# A minibinder for a plant 6-phosphogluconolactonase

The target is a probable 6-phosphogluconolactonase from a flowering plant (Mesangiospermae), and the sequence used may be a single domain of it. The site is a set of largely hydrophobic β-strands, bordered by loops and helices that carry some charged residues.

Target sequence: MSEASGFPQFDLMLLGMGPDGHVASLFPGHPLLQEKEKWVTFIEDSPKPPPERITFTLPVINSSSNIALVVPGASKADAVYTALGGGSKNPISLPVQMVSPEGELVWFLDKGAASKL

Starting binder, 66 residues: MIRIFIEDDEDENGAWLYDRRTGEYVYIEKRGDWYYFLFFDKEIYVYIDDDDEPYIYTKENFVEIA

Structure prediction before any mutation:
């Protein structure tokens, strides 16, 4: 693990995604999406049970060299389309769209998750 | 750089994933109820539950699931 960016740097981070487009415990519209300094933080109002969680922040996630998103299921199809369906011109509205590693971002989708692409 | 792999076909031993950009296929082996593959020199196991939630395990590293 390197600290060249001022944050811990993983060679590969593996994440899921919720049907609302959240990653880790970073939910759409939550103020923690704007956290720029802490590595890990506590959330008390998570809309997905349990309400109290610990999460990596976006700076830590985005300091990773490579990120793989594992996203199965038709319930994910709308969020997948929002993130990927318009190419480089997609407006940023979901936390998964804010994921930007230094190297590769790789999506692994099943047929259901990719059904609207 | 973004890469997108989409499941194209599945048999009793695993699944074929399609790289959307290059047209290449990769095979992801199924070991019991878990998919297994090597990615960036790491052994990765993935279990997908009945609610389509992925559980990801590595022998060398621990990774949080959203």
């Amino acid at each position: 693990m390197s600290e060249a960016s001022g944050f811990p740097q993983f060679d590969l981070m593996l994440l899921g995604m919720g049907p609302d487009g959240h990653v880790a415990s970073l939910f759409p519209g939550h103020p923690l999406l704007q956290e720029k300094e802490k590595w890990v933080t506590f959330i008390e109002d998570s809309p997905k049970p349990p309400p109290e969680r610990i999460t990596f922040t976006l700076p830590v996630i985005n300091s990773s060299s490579n990120i793989a998103l594992v996203v199965p299921g038709a319930s994910k199809a709308d969020a997948v389309y929002t993130a990927l369906g318009g190419g480089s011109k997609n407006p940023i509205s979901l936390p998964v769209q804010m994921v930007s590693p230094e190297g590769e971002l790789v999506w692994f989708l099943d047929k259901g998750a990719a059904s609207k692409l | 750089m973004i890469r997108i792999f989409i499941e194209d076909d599945e048999d009793e031993n695993g699944a074929w994933l399609y790289d959307r950009r290059t047209g290449e296929y990769v095979y992801i082996e199924k070991r019991g109820d878990w998919y297994y593959f090597l990615f960036f020199d790491k052994e990765i196991y993935v279990y997908i539950d009945d609610d389509d939630e992925p559980y990801i395990y590595t022998k060398e590293n621990f990774v949080e699931i959203a």

All structures and effects on binding described here come from a structure prediction model, not from experiments. Each candidate makes one swap in the binder and is compared with the reference, the best design so far, which is initially the starting binder.

## The first strand and its surroundings

R3I replaces binder Arg3, which forms a salt bridge with target Glu104, rests against Val106 and shares backbone hydrogen bonds with Leu105 and Trp107. Predicted affinity is far lower. The binder has no reliable placement on the target, so its new contacts cannot be read.

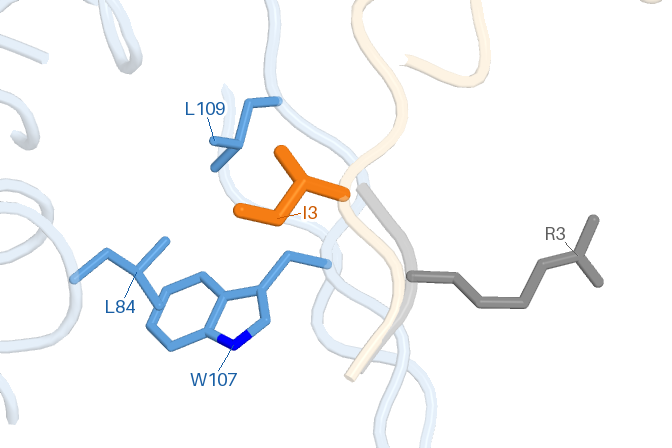
R3I near target Leu84, Trp107 and Leu109, with the old binder overlaid on the new pose, the old side chain gray, the new one orange and target residues blue. The close-ups each come from a single predicted structure, whose polar contacts are dashed; the description keeps to bonds found in a majority of the models.

R3V puts a smaller branched side chain in place of the same salt-bridging arginine. This candidate is far inferior by the score, and its pose is also uncertain. Valine and isoleucine both suit strands, so the likely loss in each case is arginine's long, positive reach to target Glu104.

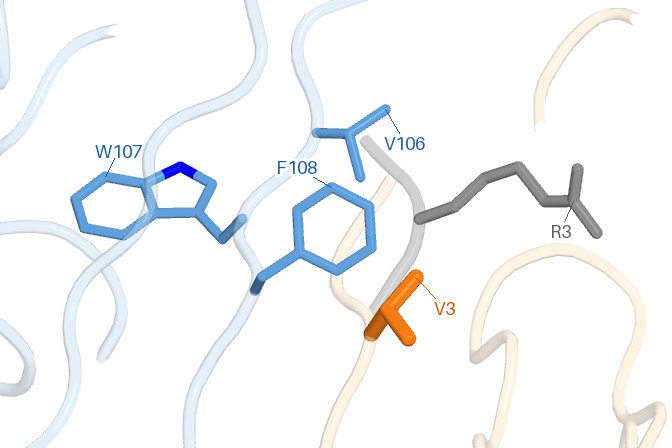
R3V beside target Val106, Trp107 and Phe108, with the old binder overlaid on the new pose.

In the binder's fourth strand, F39N replaces a ring that lies against target Leu12, Ala68, Val106 and Phe108. The result is a much lower predicted affinity. No dependable pose emerges, but a polar amide is probably a poor cover for this hydrophobic patch.

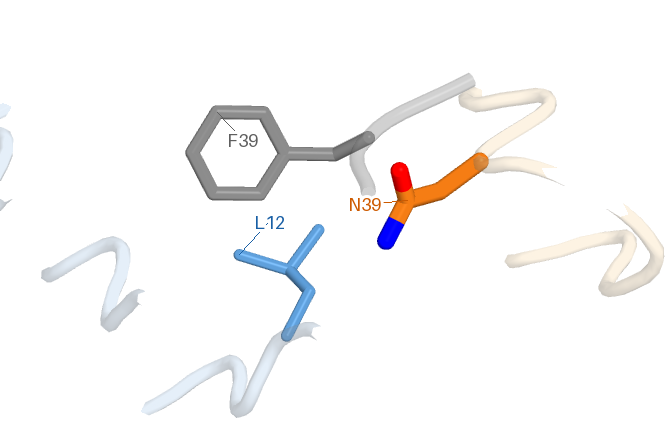
F39N near target Leu12, with the old binder superimposed on the new pose.

R20E reverses the charge of a binder loop residue that only grazes target Leu84 and Leu117. Predicted affinity is lower. Glu20 makes no lasting contact, and the binder's N-terminus rearranges. Its Met1 trades backbone bonds with target Gly103 and Leu105 for packing against Leu84 and Trp107, while its Ile2 moves from target Leu105 to Glu104. This frayed pairing may account for the cost.

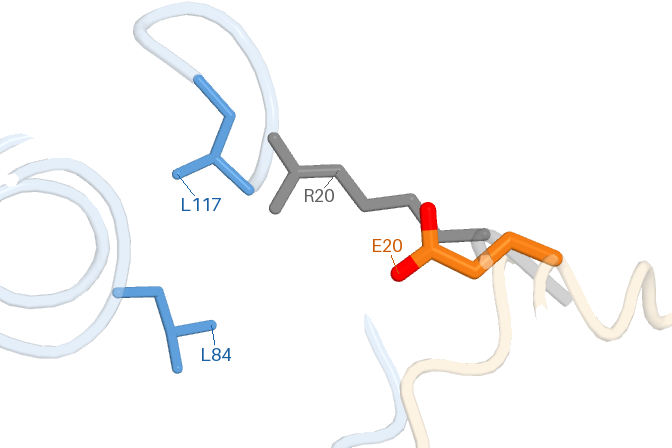
R20E with target Leu84 and Leu117.

R20G removes that same peripheral side chain altogether. By the score it is far inferior, and the complex cannot be modelled with confidence. Direct contacts explain neither swap here, though both fit the idea that Arg20 helps hold the binder in shape.

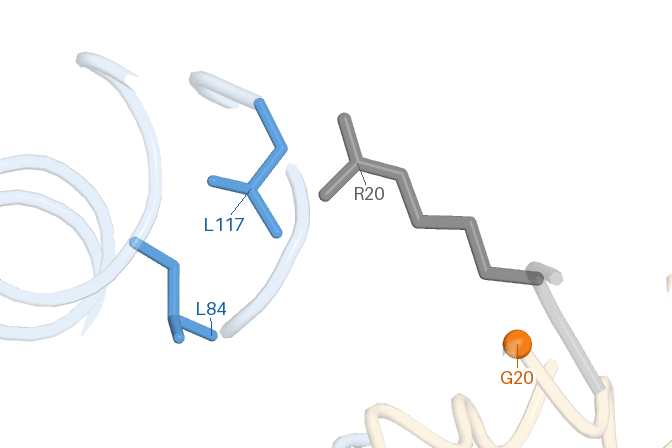
R20G with target Leu84 and Leu117.

F5L alters binder Phe5, which packs against target Val106 and Phe108 and pairs with the backbone of Trp107 and Leu109. Predicted affinity is about the same. Leucine keeps these contacts, although binder Ile4 loses touch with target Trp107. A hydrophobic side chain seems sufficient without the ring.

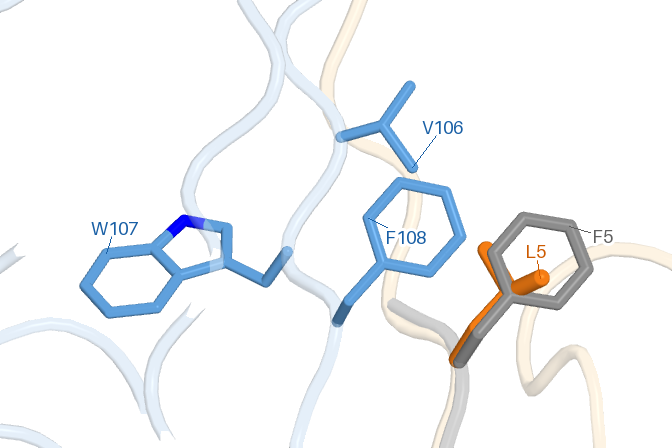
F5L against target Val106, Trp107 and Phe108.

E7Q neutralizes binder Glu7, which sits against the like-charged target Asp110 and hydrogen-bonds to the backbone of Leu109 and Lys111. The candidate is roughly level with the starting binder, which remains the reference. Gln7 keeps the Leu109 and Asp110 contacts but loses the Lys111 bond, and binder Lys42 leaves target Leu12. Relief of repulsion may offset these losses.

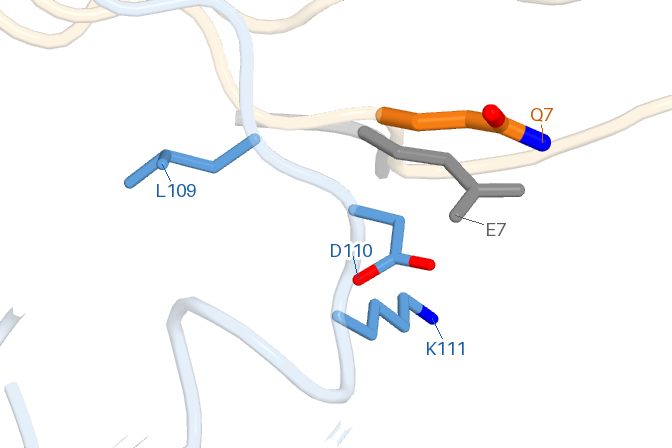
E7Q alongside target Leu109, Asp110 and Lys111.

## The seventh strand and the sheet face

E64A shortens binder Glu64, a seventh-strand residue in only faint contact with target Leu14 and Leu15. Predicted affinity is higher, and this candidate becomes the reference. Ala64 nestles against target Phe10 and Met13 and forms backbone hydrogen bonds with Leu12 and Leu14. Binder Lys42 and Phe62 also gain contact with target Asp11, while binder Glu7 loses its bond to target Lys111. A small, uncharged side chain probably lets the strand come close enough to pair.

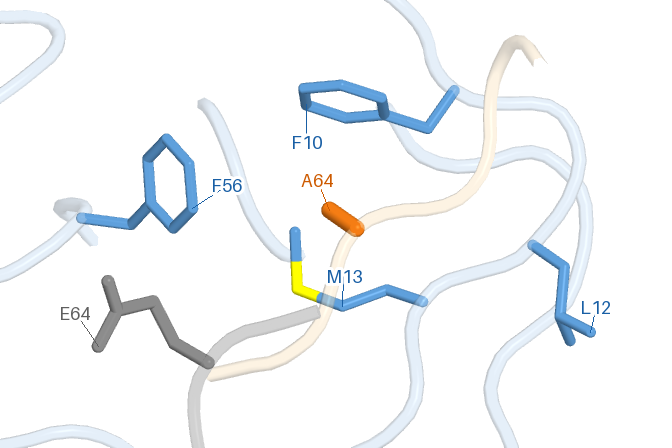
E64A among target Phe10, Leu12, Met13 and Phe56, with the old binder overlaid on the new pose.

V46S changes a valine in the binder's fifth strand that just brushes target Val70. It is far inferior to the new reference by the score. Serine makes the same marginal contact, but binder Met1 loses its bond to target Gly103, and contacts with target Asp11 thin out. Valine may support the binder's own sheet, a role less suited to small, polar serine.

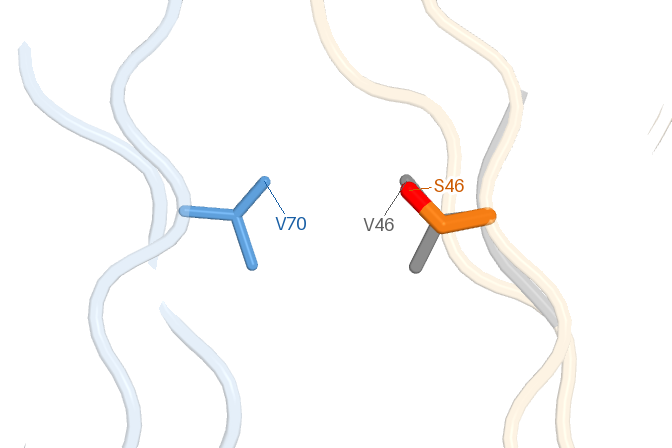
V46S near target Val70.

F37Y adds a hydroxyl to binder Phe37, which leans on target Phe108. Predicted affinity hardly moves, and the swap is not kept. Tyr37 has no consistent target contact, suggesting that the original packing contributes little.

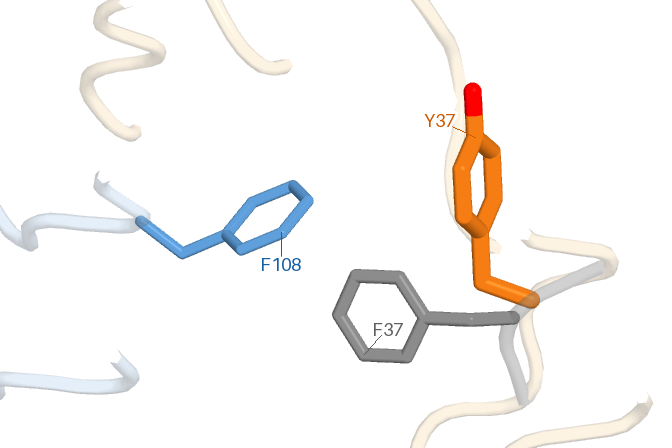
F37Y near target Phe108.

F40L replaces a binder loop ring that touches target Leu12, Asn66 and Glu104. By the score, the candidate is comparable to the reference, which stays in place. Leu40 retains only Asn66, and binder Lys42 slips off target Leu12. Broad coverage from this loop appears dispensable.

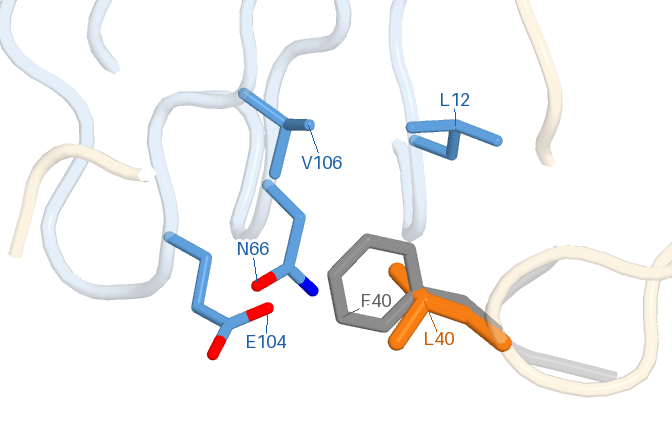
F40L with target Leu12, Asn66, Glu104 and Val106.

F39L puts leucine where binder Phe39 covers target Leu12, Ala68, Val106 and Phe108. This candidate is superior by the score, so the swap is carried forward with E64A. Leu39 touches just Leu12 and Phe108 of that patch, so added contact does not explain the gain. Taken with F39N, the result suggests that the position needs a hydrophobic group and that leucine fits more easily than a ring.

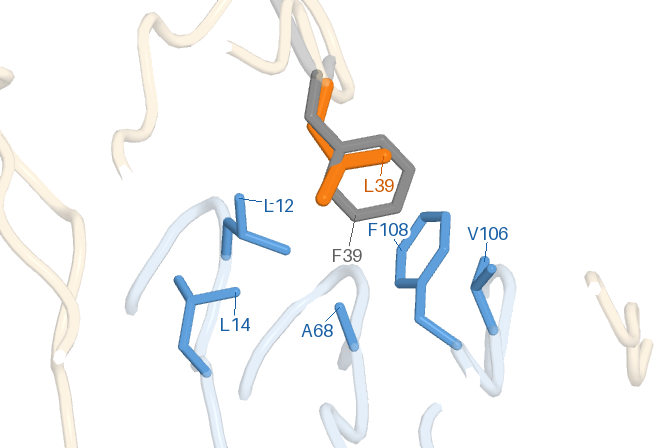
F39L facing target Leu12, Leu14, Ala68, Val106 and Phe108.

## The target loops around Pro72 and Asp11

D52T removes a charge from the binder's sixth strand, where Asp52 lies against target Pro72 and Gly73, close to the like-charged Asp110. Predicted affinity is much lower. Thr52 keeps the packing and adds a backbone hydrogen bond to target Lys76, so the contacts leave the drop unexplained. Removing an apparent repulsion does not guarantee a gain.

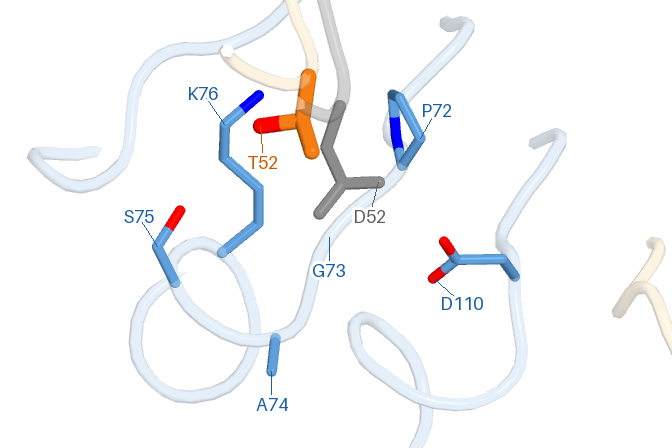
D52T beside the target stretch from Pro72 to Lys76, and Asp110.

F62L changes binder Phe62, a loop residue that rests on target Asp11 and pairs with the backbone of Asp11 and Leu12. Predicted affinity is essentially unchanged, and the reference stands. Leu62 preserves these contacts, and binder Asp52 gains a backbone bond to target Lys76. The position probably works mostly through its main chain.

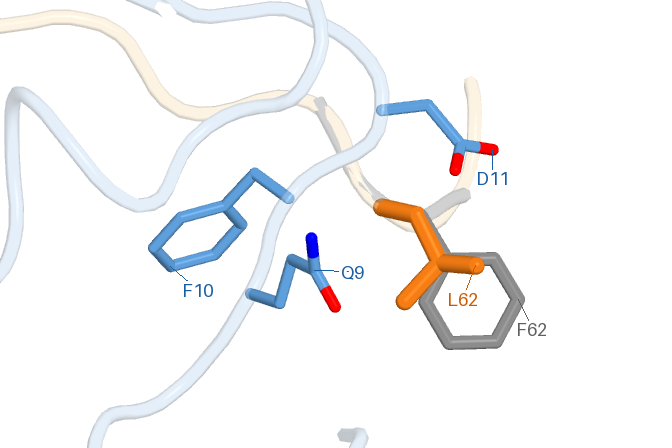
F62L next to target Gln9, Phe10 and Asp11.

V63S replaces the neighbouring binder valine, which packs against target Leu12. The candidate proves far inferior by the score. Ser63 has no stable contact, binder Ile44 leaves target Leu12, and target Asp11 loses its packing with binder Lys42 and its backbone bond with binder Phe62. The bond from binder Asp52 to target Lys76 appears here too. Valine's hydrophobicity and preference for strands likely keep this edge aligned.

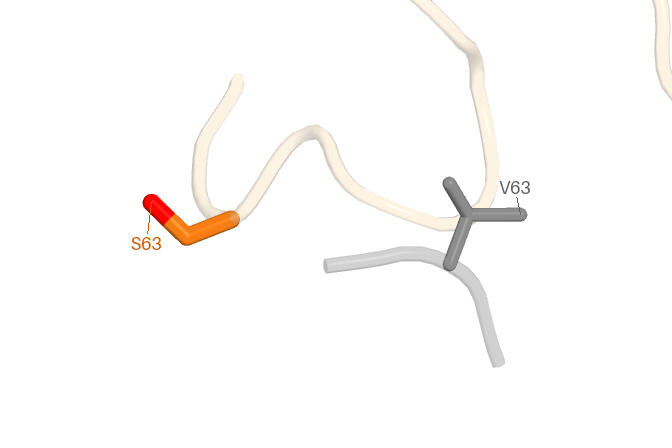
V63S with the old binder overlaid on the new pose and no target residue near enough to draw.

K42Q neutralizes binder Lys42, which lies along target Asp11 and Leu12 and forms a salt bridge with Asp11. The swap gives a lower predicted affinity. Gln42 keeps only the Leu12 contact, and binder Phe62 loses its backbone bond to that residue. The salt bridge may steady the nearby pairing.

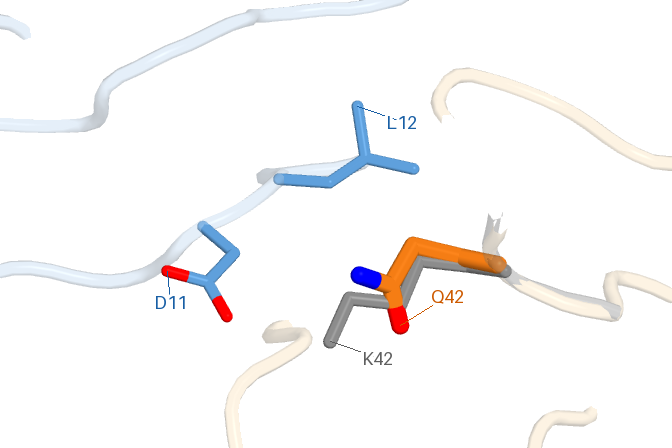
K42Q with target Asp11 and Leu12.

K42D puts a short acid in place of the same lysine, opposite target Asp11. Here predicted affinity is far lower. Asp42 scarcely reaches target Leu12, binder Ile44 loses its packing there, and binder Phe62 loses its backbone bonds to target Asp11 and Leu12. Repulsion and shorter reach plausibly make this costlier than glutamine.

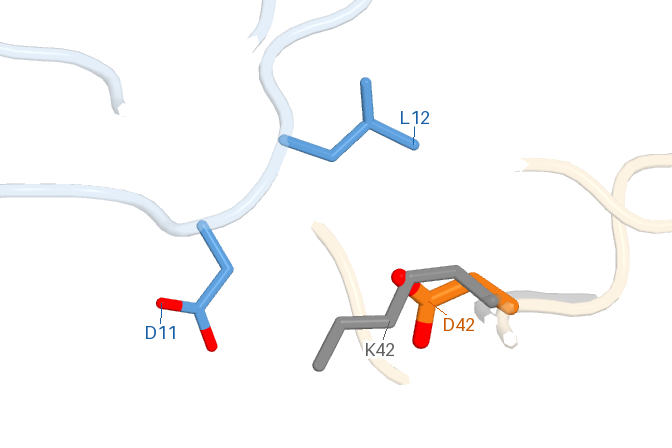
K42D with target Asp11 and Leu12.

## The tips of the first strand

M1V changes binder Met1, whose backbone pairs with target Gly103 and Leu105. There is little difference by the score, and methionine stays. Val1 holds only the Leu105 bond, so the Gly103 bond alone seems to matter little.

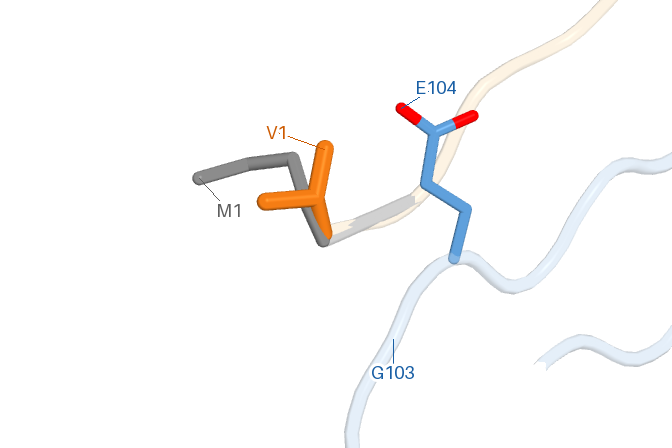
M1V near target Gly103 and Glu104.

D8I replaces binder Asp8, whose backbone hydrogen-bonds to target Lys111. Predicted affinity is higher, making this candidate the reference. Ile8 itself hardly meets Lys111, but binder Glu7 now packs against that residue and bonds to its backbone. Binder Asp52 gains its bond to target Lys76, while binder Arg3 and Pro54 lose packing with target Val106 and Val70, respectively. The benefit may be indirect, with strand-favoring isoleucine settling its neighbour into place.

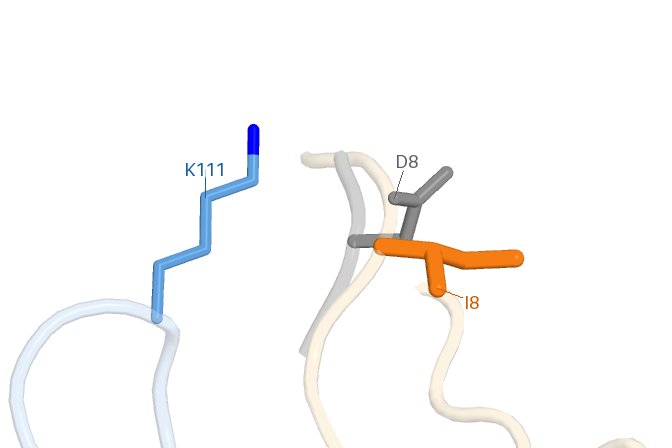
D8I beside target Lys111.

## What the target wants from a binder

The best design combines E64A, F39L and D8I, and its predicted affinity is far higher than that of the starting binder. Its interface is modelled with confidence.

Final binder: MIRIFIEIDEDENGAWLYDRRTGEYVYIEKRGDWYYFLLFDKEIYVYIDDDDEPYIYTKENFVAIA

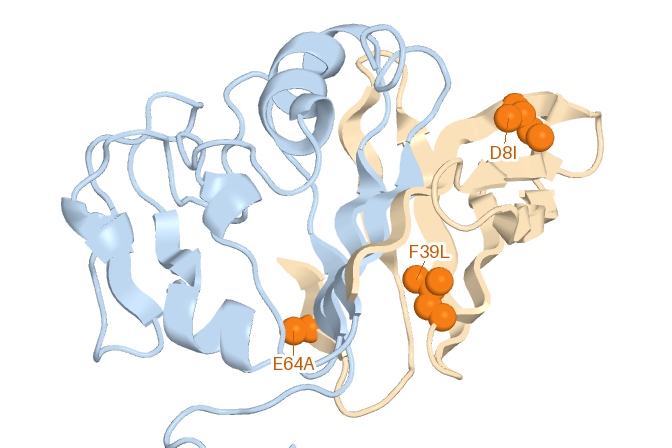
The whole final complex, with the target pale blue, the binder pale orange and the side chains that differ from the start as orange spheres.

The predictions favor a binder that pairs its backbone along both edges of the site. Its first strand runs beside target Gly103 to Leu109, and its residues 62 to 66 run beside target Asp11 to Leu14. The first edge does best with arginine at binder position 3, facing target Glu104, and isoleucine rather than aspartate at 8. The second favors small alanine at binder position 64, hydrophobic valine at 63 and lysine at 42, opposite target Asp11.

Between the edges, the predictions favor hydrophobic cover for target Leu12 and Phe108, with leucine the best residue tried at binder position 39. Leucine is also tolerated in place of the ring at binder position 5, 40 or 62. The swaps to avoid are those that remove the positive charge at 3 or 42, or put small polar residues at 39, 46 or 63. Binder Arg20 and Asp52 are also best kept, even though their modelled contacts do not show why.